# Side-chain requirements at a helical site on a DinB-like protein

A surface that mixes aromatic rings with small and polar side chains poses a double problem: a binder must cover the nonpolar area while leaving the polar groups with hydrogen-bond partners or access to water. The DinB-like domain-containing protein from Wenyingzhuangia presented such a site to an 80-residue minibinder. Nothing here was measured; every structure and outcome was computed.

Target sequence: MIYTIVENLQKGRSLLVDISQEQYCDKSIPPYYSSIGGHMRHILDMFHCVFSGYQNGRVDLTKRERNINVETFPSYATAYLDSIVQHLLNLEESDLSRTIQVVDDLGNGCCTVDSTLGAILAQAQSHTIHHYATIGYMLHHLGVTLKDDSFGLNPTTPKVLKY

Starting binder: QNYGNLGLYEFIPALFLLMAAMEEGQPFTEDDIEKAKAIIAFLEEAFEKDPGFDYNKYGLEDEERAREIKEMLKEVLKKQ

Co-folded model of the target and the binder:
């Protein structure tokens, strides 16, 4: 589990190395007019919430850092991502069964749910995959081609050759 | 913001984001200054009192790199 999450985050790191700040901050794409930087910050803030709280038995997903520099500079996002990878690499497999309470706002105020570190990390992984899919559409719209095809975000427009 | 007792999980993101601020040439905010001072104090205690300190667990490759980072942080604080 841990190495799979690290590997998936490293795909995001490859994006951050290749993307320009202008592309990272672009908010022109309908219907939400969000930026790739905003999506990266949402991914990383969830992991940060987990590591800020799991030792105390309480992960509060409603208290996110929302550091504007992470949304603005690919270098800040890379540093934040690398800090999360360091936390992941410090875990042992036995840590995943640690019990926690997760606080979240599911649209009607705060809810608290009993869980484990492994379960919340799996949720953060799924959350990451969903954001990566959205980033993939945004990269295609911006005409950006990444060097790392394994990310699955290398947009190409099919050319139809008829004869 | 209580950085006088930085634990492992607060130290790592503080360190990495301060390094990013230095790379981007961004001035330290008041919060950045507090974090930098707490990191310097933490490292000075580790150097003096703990010859077996696990620098790699804290995102510092080794003691030599940790000493370099401490001096870099001190230089930034000196200019602020």
């Amino acid at each position: 589990m841990i190495y799979t999450i690290v590997e998936n985050l490293q795909k995001g790191r490859s994006l951050l190395v290749d993307i320009s700040q202008e592309q990272y901050c672009d908010k022109s794409i309908p219907p939400y007019y969000s930026s790739i930087g905003g999506h990266m910050r949402h991914i990383l803030d969830m992991f940060h919430c987990v590591f800020s709280g799991y030792q105390n038995g309480r992960v509060d997903l409603t208290k996110r850092e929302r550091n504007i520099n992470v949304e603005t500079f690919p270098s800040y996002a890379t540093a934040y991502l690398d800090s999360i990878v360091q936390h992941l690499l410090n875990l042992e497999e036995s840590d995943l069964s640690r019990t926690i309470q997760v606080v979240d706002d599911l649209g009607n105020g705060c809810c608290t749910v009993d869980s484990t570190l492994g379960a919340i990390l799996a949720q953060a992984q799924s959350h990451t995959i969903h954001h990566y899919a959205t980033i993939g559409y945004m990269l295609h719209h911006l005409g950006v081609t990444l060097k790392d095809d394994s990310f699955g975000l290398n947009p190409t427009t099919p050319k139809v050759l008829k004869y | 913001q209580n950085y006088g007792n930085l634990g492992l999980y607060e130290f790592i993101p503080a360190l990495f984001l301060l390094m990013a601020a230095m790379e981007e040439g961004q001035p330290f905010t008041e919060d950045d200054i507090e974090k930098a001072k707490a990191i310097i104090a933490f490292l000075e205690e580790a150097f003096e009192k703990d010859p077996g300190f696990d620098y790699n667990k804290y995102g510092l490759e080794d003691e030599e790199r940790a000493r370099e980072i401490k001096e870099m942080l001190k230089e930034v604080l000196k200019k602020q």

The starting binder laid its first helix against the target, from Y9 near target Y54, Q55 and H87 to E24 near target F73, S75 and Y76. Each variant was made from, and compared with, the best design up to that point, termed the reference. All substitutions were in the binder.

## The binder loop and the surface near target H48

G59→H lowered predicted affinity sharply. The loop glycine had only grazed target Q86, and the histidine variant could not be placed reliably on the target. The loop may have needed glycine's small size or backbone freedom, and G59 was retained.

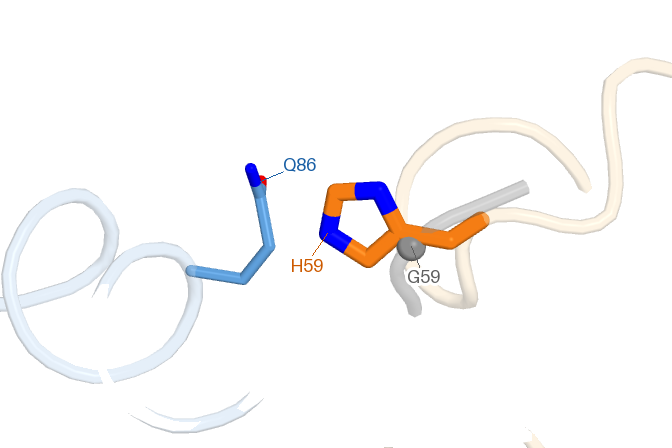
G59→H near target Q86, with the old side chain in gray, the new one in orange and the target in blue. Each close-up shows one of several predicted models, with close polar atoms joined by dashes; the text follows the consensus of the predictions, so the two can differ.

P13→S raised predicted affinity, and this variant became the reference. Proline in the first helix had rested against target H48, whereas serine only brushed target H48 and S83. Binder Y9 exchanged its hydrogen bonds to target Y54 and Q55 for packing and a hydrogen bond with H48, and binder L8 reached target H87. Removing the proline ring plausibly relaxed the helix and made room for the tyrosine.

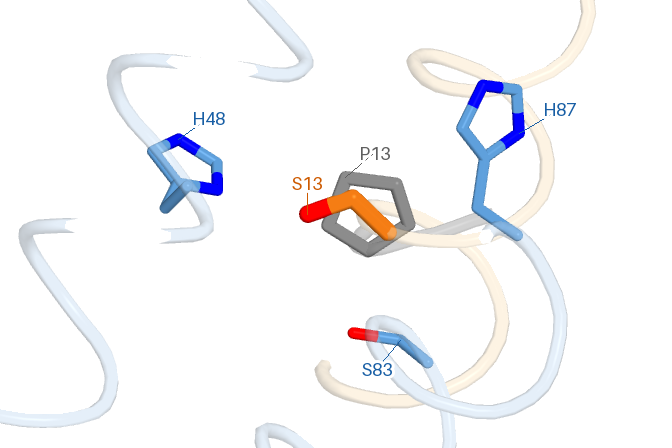
P13→S with target H48, S83 and H87.

## The helical face around target Y76 and Y80

With L17→F + A20→L, computed binding went down. Binder L17 had contacted target Y80, and phenylalanine added V70, Y76 and A79. Binder A20 had contacted target Y76, and leucine added S75 and A79. Meanwhile, binder F16 lost its contact with A79, suggesting that the enlarged side chains crowded a neighbor. The pair was not kept.

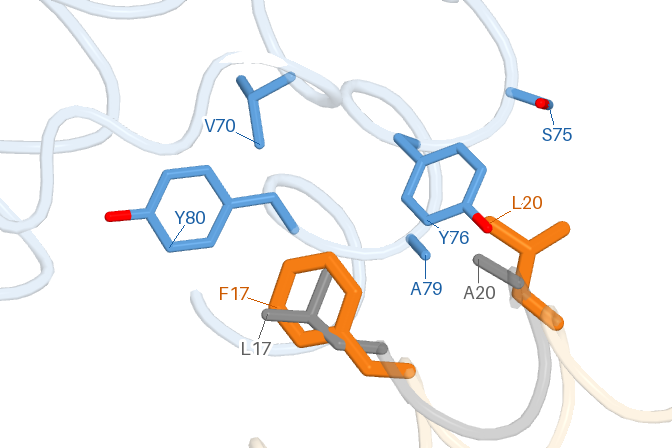
L17→F + A20→L with target V70, S75, Y76, A79 and Y80.

I12→M + L17→F was far inferior by the score. Isoleucine had lain against target S83 and Q86, while methionine shifted to Q86 and H87. Binder F17 again spread from target Y80 to V70 and Y76, and binder L15 and F16 picked up the target's C-terminal tail. These added contacts did not explain the decline, which could not be assigned to either substitution.

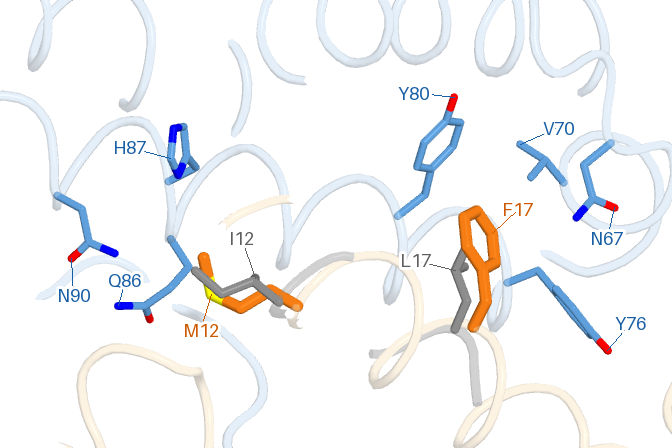
I12→M + L17→F with target residues including V70, Y76, Y80, Q86 and H87.

L17→E + A21→S caused a large decrease in predicted affinity. In the reference, L17 lay against target Y80 and A21 skimmed target Y76; the variant had no dependable binding pose. A carboxylate would be a poor replacement for leucine against an aromatic ring, although the serine might also have contributed.

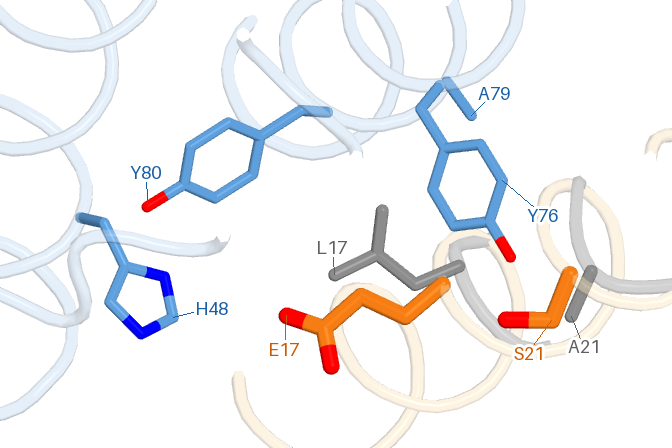
L17→E + A21→S superimposed on the reference pose, with target H48, Y76, A79 and Y80.

## The patches around target F51 and A79

Y9→W left predicted affinity essentially unchanged. Tyrosine had contacted target H48, F51 and H87, with a hydrogen bond to H48. The larger indole also covered target S52, S83 and I84, and hydrogen-bonded to S52 instead. The broader coverage may have been offset by the change of polar partner, and the reference kept Y9.

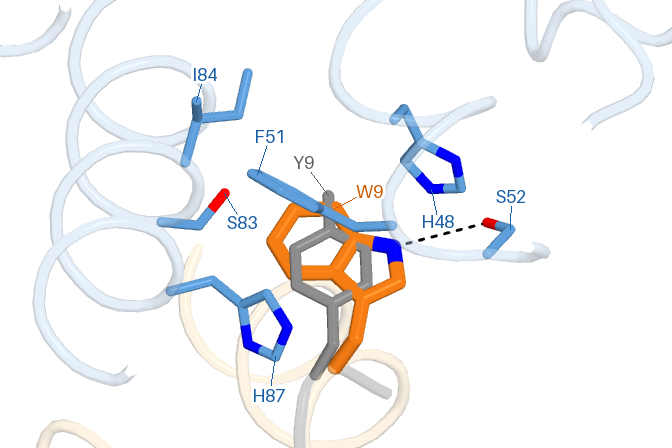
Y9→W with target H48, F51, S52, S83, I84 and H87.

For A20→L alone, predicted affinity was lower. Leucine again extended beyond alanine's contact with target Y76 to S75 and A79, and binder F16 again lost A79. This substitution was therefore sufficient for a penalty like that of L17→F + A20→L. Binder positions 16 and 20, one helical turn apart, probably competed for the same space.

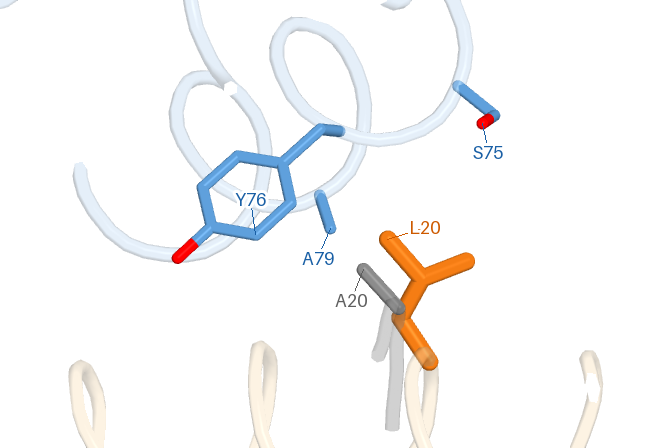
A20→L with target S75, Y76 and A79.

Computed binding went down steeply with A20→D + A21→G. Both alanines had faced target Y76, A20 closely and A21 marginally, but the variant's placement was too uncertain to assign contacts. Charge beside the ring was one possible cause, and the loss of helix-favoring alanines another.

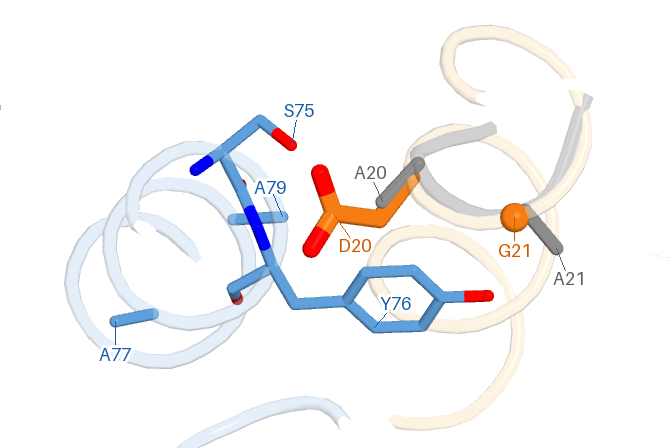
A20→D + A21→G superimposed on the reference pose, with target S75, Y76, A77 and A79.

A20→F + Q26→K gave a much lower predicted affinity. Like leucine, phenylalanine covered target S75, Y76 and A79 while binder F16 lost A79. In the adjoining binder loop, glutamine had rested on target Y76, whereas lysine only grazed target F73. The hydrogen bond from binder E24 to target S75 also disappeared. Crowding at position 20 fitted this pattern, but the substitutions were not separated.

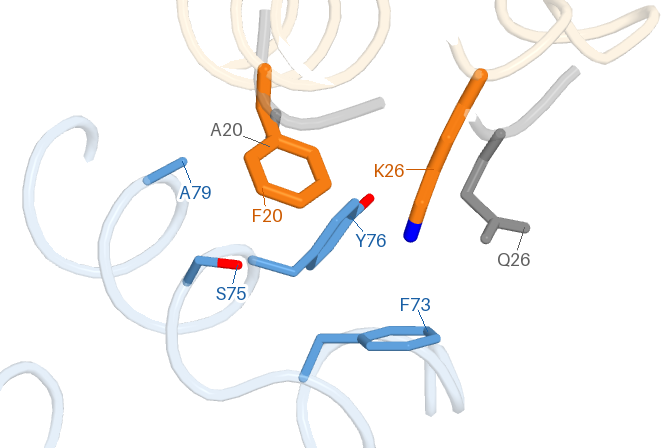
A20→F + Q26→K with target F73, S75, Y76 and A79.

## The center and ends of the binder's first helix

After F16→D + E24→K, predicted affinity decreased greatly. F16 had spanned target A79, D82 and S83, and E24 had hydrogen-bonded to target S75 while touching Y76. No reliable complex emerged for the variant. Aspartate would remove a broad nonpolar surface and bring like charge toward target D82, while lysine could not accept a hydrogen bond as glutamate could. Either might have mattered.

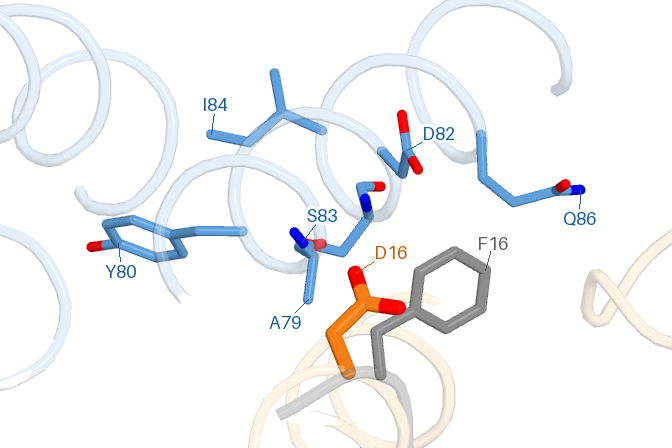
F16→D superimposed on the reference pose, with target residues including A79, D82 and S83.

The L8→P + A21→R variant was markedly inferior by the score. Leucine's packing against target H87 gave way to glancing proline contacts with Q55 and H87, and arginine skimmed target N69 where alanine had skimmed Y76. Binder L15 and F16 gained the target's tail, but F16 lost target A79 and binder A20 lost target Y76. The helix may have shifted, through distortion by proline or the bulk of arginine.

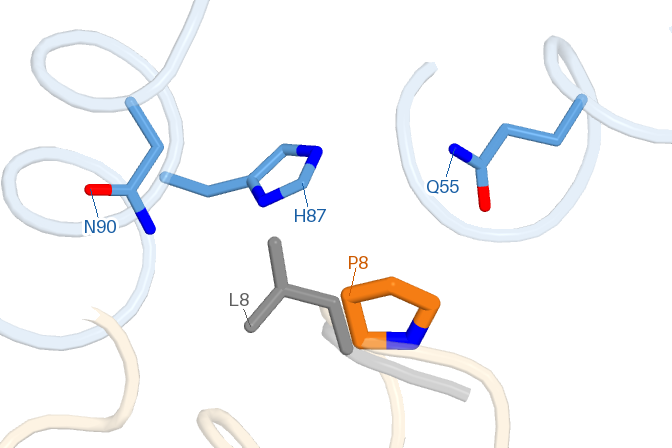
L8→P with target Q55, H87 and N90.

E24→W + Y58→R decreased predicted affinity. Tryptophan still touched target S75 but lacked glutamate's hydrogen bond to it and its contact with target Y76. In the binder loop, tyrosine had grazed target Q86, and arginine found no lasting partner. Binder Q26 gained a hydrogen bond to target Y76 and binder K57 settled against target N90, while binder F16 lost target A79. The gains apparently did not cover the losses, and the reference still carried only P13→S.

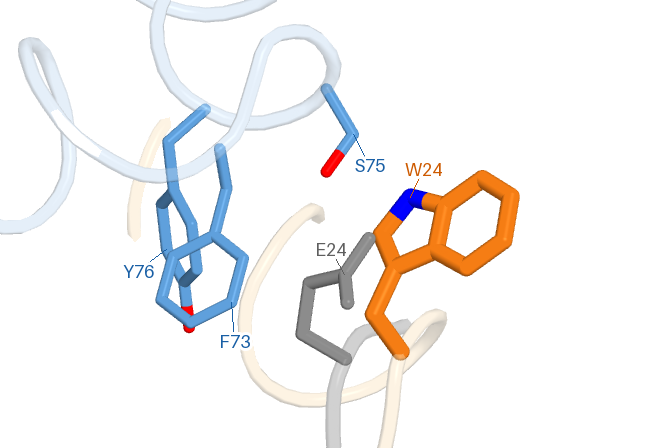
E24→W with target F73, S75 and Y76.

## The region between target H48 and H87

With Y9→W + A21→G, computed binding went up, and both substitutions entered the reference. Tryptophan again added target S52, S83 and I84 to tyrosine's contacts and hydrogen-bonded to S52 in place of H48. Glycine, like alanine, hardly reached target Y76. Elsewhere, binder L15 gained target Y163, and binder F16 gained target L161 and Y163.

Because Y9→W alone had been neutral, A21→G made the difference in this background, perhaps by letting the helix settle differently. Its own contacts offered no explanation, and the same tail contacts had appeared in much poorer variants.

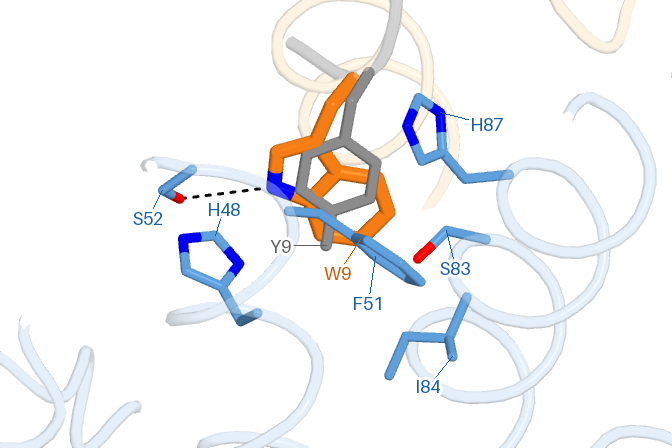
Y9→W in the paired variant, with target H48, F51, S52, S83, I84 and H87.

S13→H was about level with the new reference by the score. Where serine had made only light contact, histidine lay against target H48, E65 and Y80 and hydrogen-bonded to E65. Binder W9 switched its hydrogen bond from target S52 to H48, and binder L17 gained target A79, but binder L15 and F16 lost target Y163 and L161, respectively. These changes seemed to cancel, and S13 was retained.

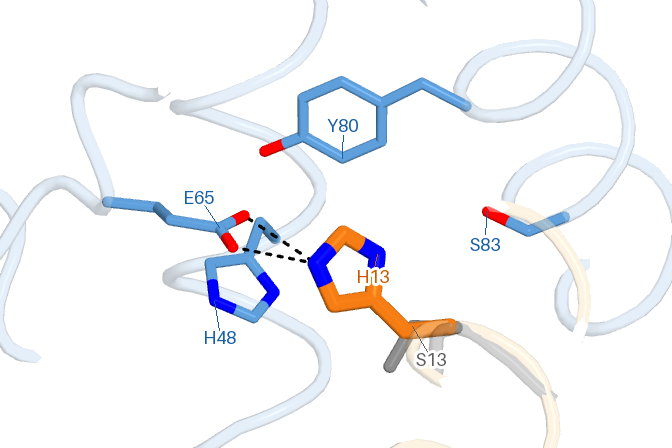
S13→H with target H48, E65, Y80 and S83.

Predicted affinity was far lower for W9→N. Asparagine hydrogen-bonded to target H87 and the backbone of target F51, but of the indole's broad packing only that against H87 remained. Binder I12 and S13 gained contacts with H87 as binder L8 lost its own, and binder L15 and L60 left target Y163. New hydrogen bonds apparently could not replace an aromatic surface, so W9 stayed.

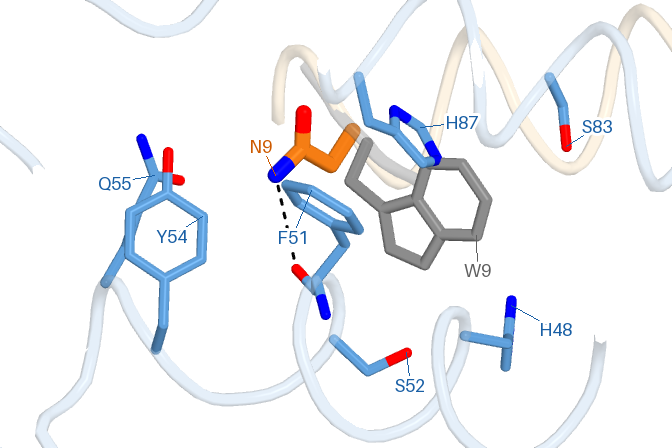
W9→N with target residues including H48, F51, S52 and H87.

## The complete interface

The best design overall carried Y9→W + P13→S + A21→G. Its predicted affinity was far higher than that of the starting binder, and its interface was modelled with confidence.

Final binder: QNYGNLGLWEFISALFLLMAGMEEGQPFTEDDIEKAKAIIAFLEEAFEKDPGFDYNKYGLEDEERAREIKEMLKEVLKKQ

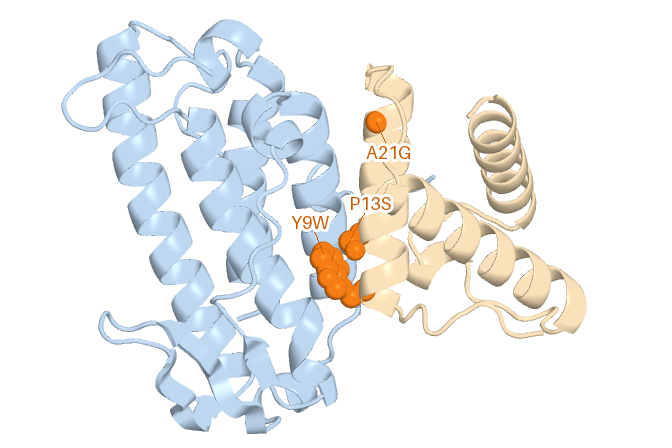
The final complex, with the target in pale blue, the binder in pale orange and the side chains that differ from the start as orange spheres.

The predictions favored a largely nonpolar face on the binder's first helix. Position 9 called for an aromatic ring, tyrosine or tryptophan, against target H48, F51 and H87. Binder L8, I12, F16 and L17 continued this face, and E24 ended it with a hydrogen bond to target S75, although these were varied only in pairs. Position 13 favored serine over proline and accepted histidine. Position 20 did best as alanine, and glycine at 21 helped alongside W9. In the binder loop, backbone hydrogen bonds held target Q86, N90, K162 and Y163, with G59 among the partners of Y163.

The predictions disfavored bulk at position 20, a small polar side chain at 9 and histidine at 59. Less directly, they argued against proline at 8 and charge at 16, 17, 20 or 21. They did not reward added contact as such, particularly where it came with the loss of binder F16's packing against target A79.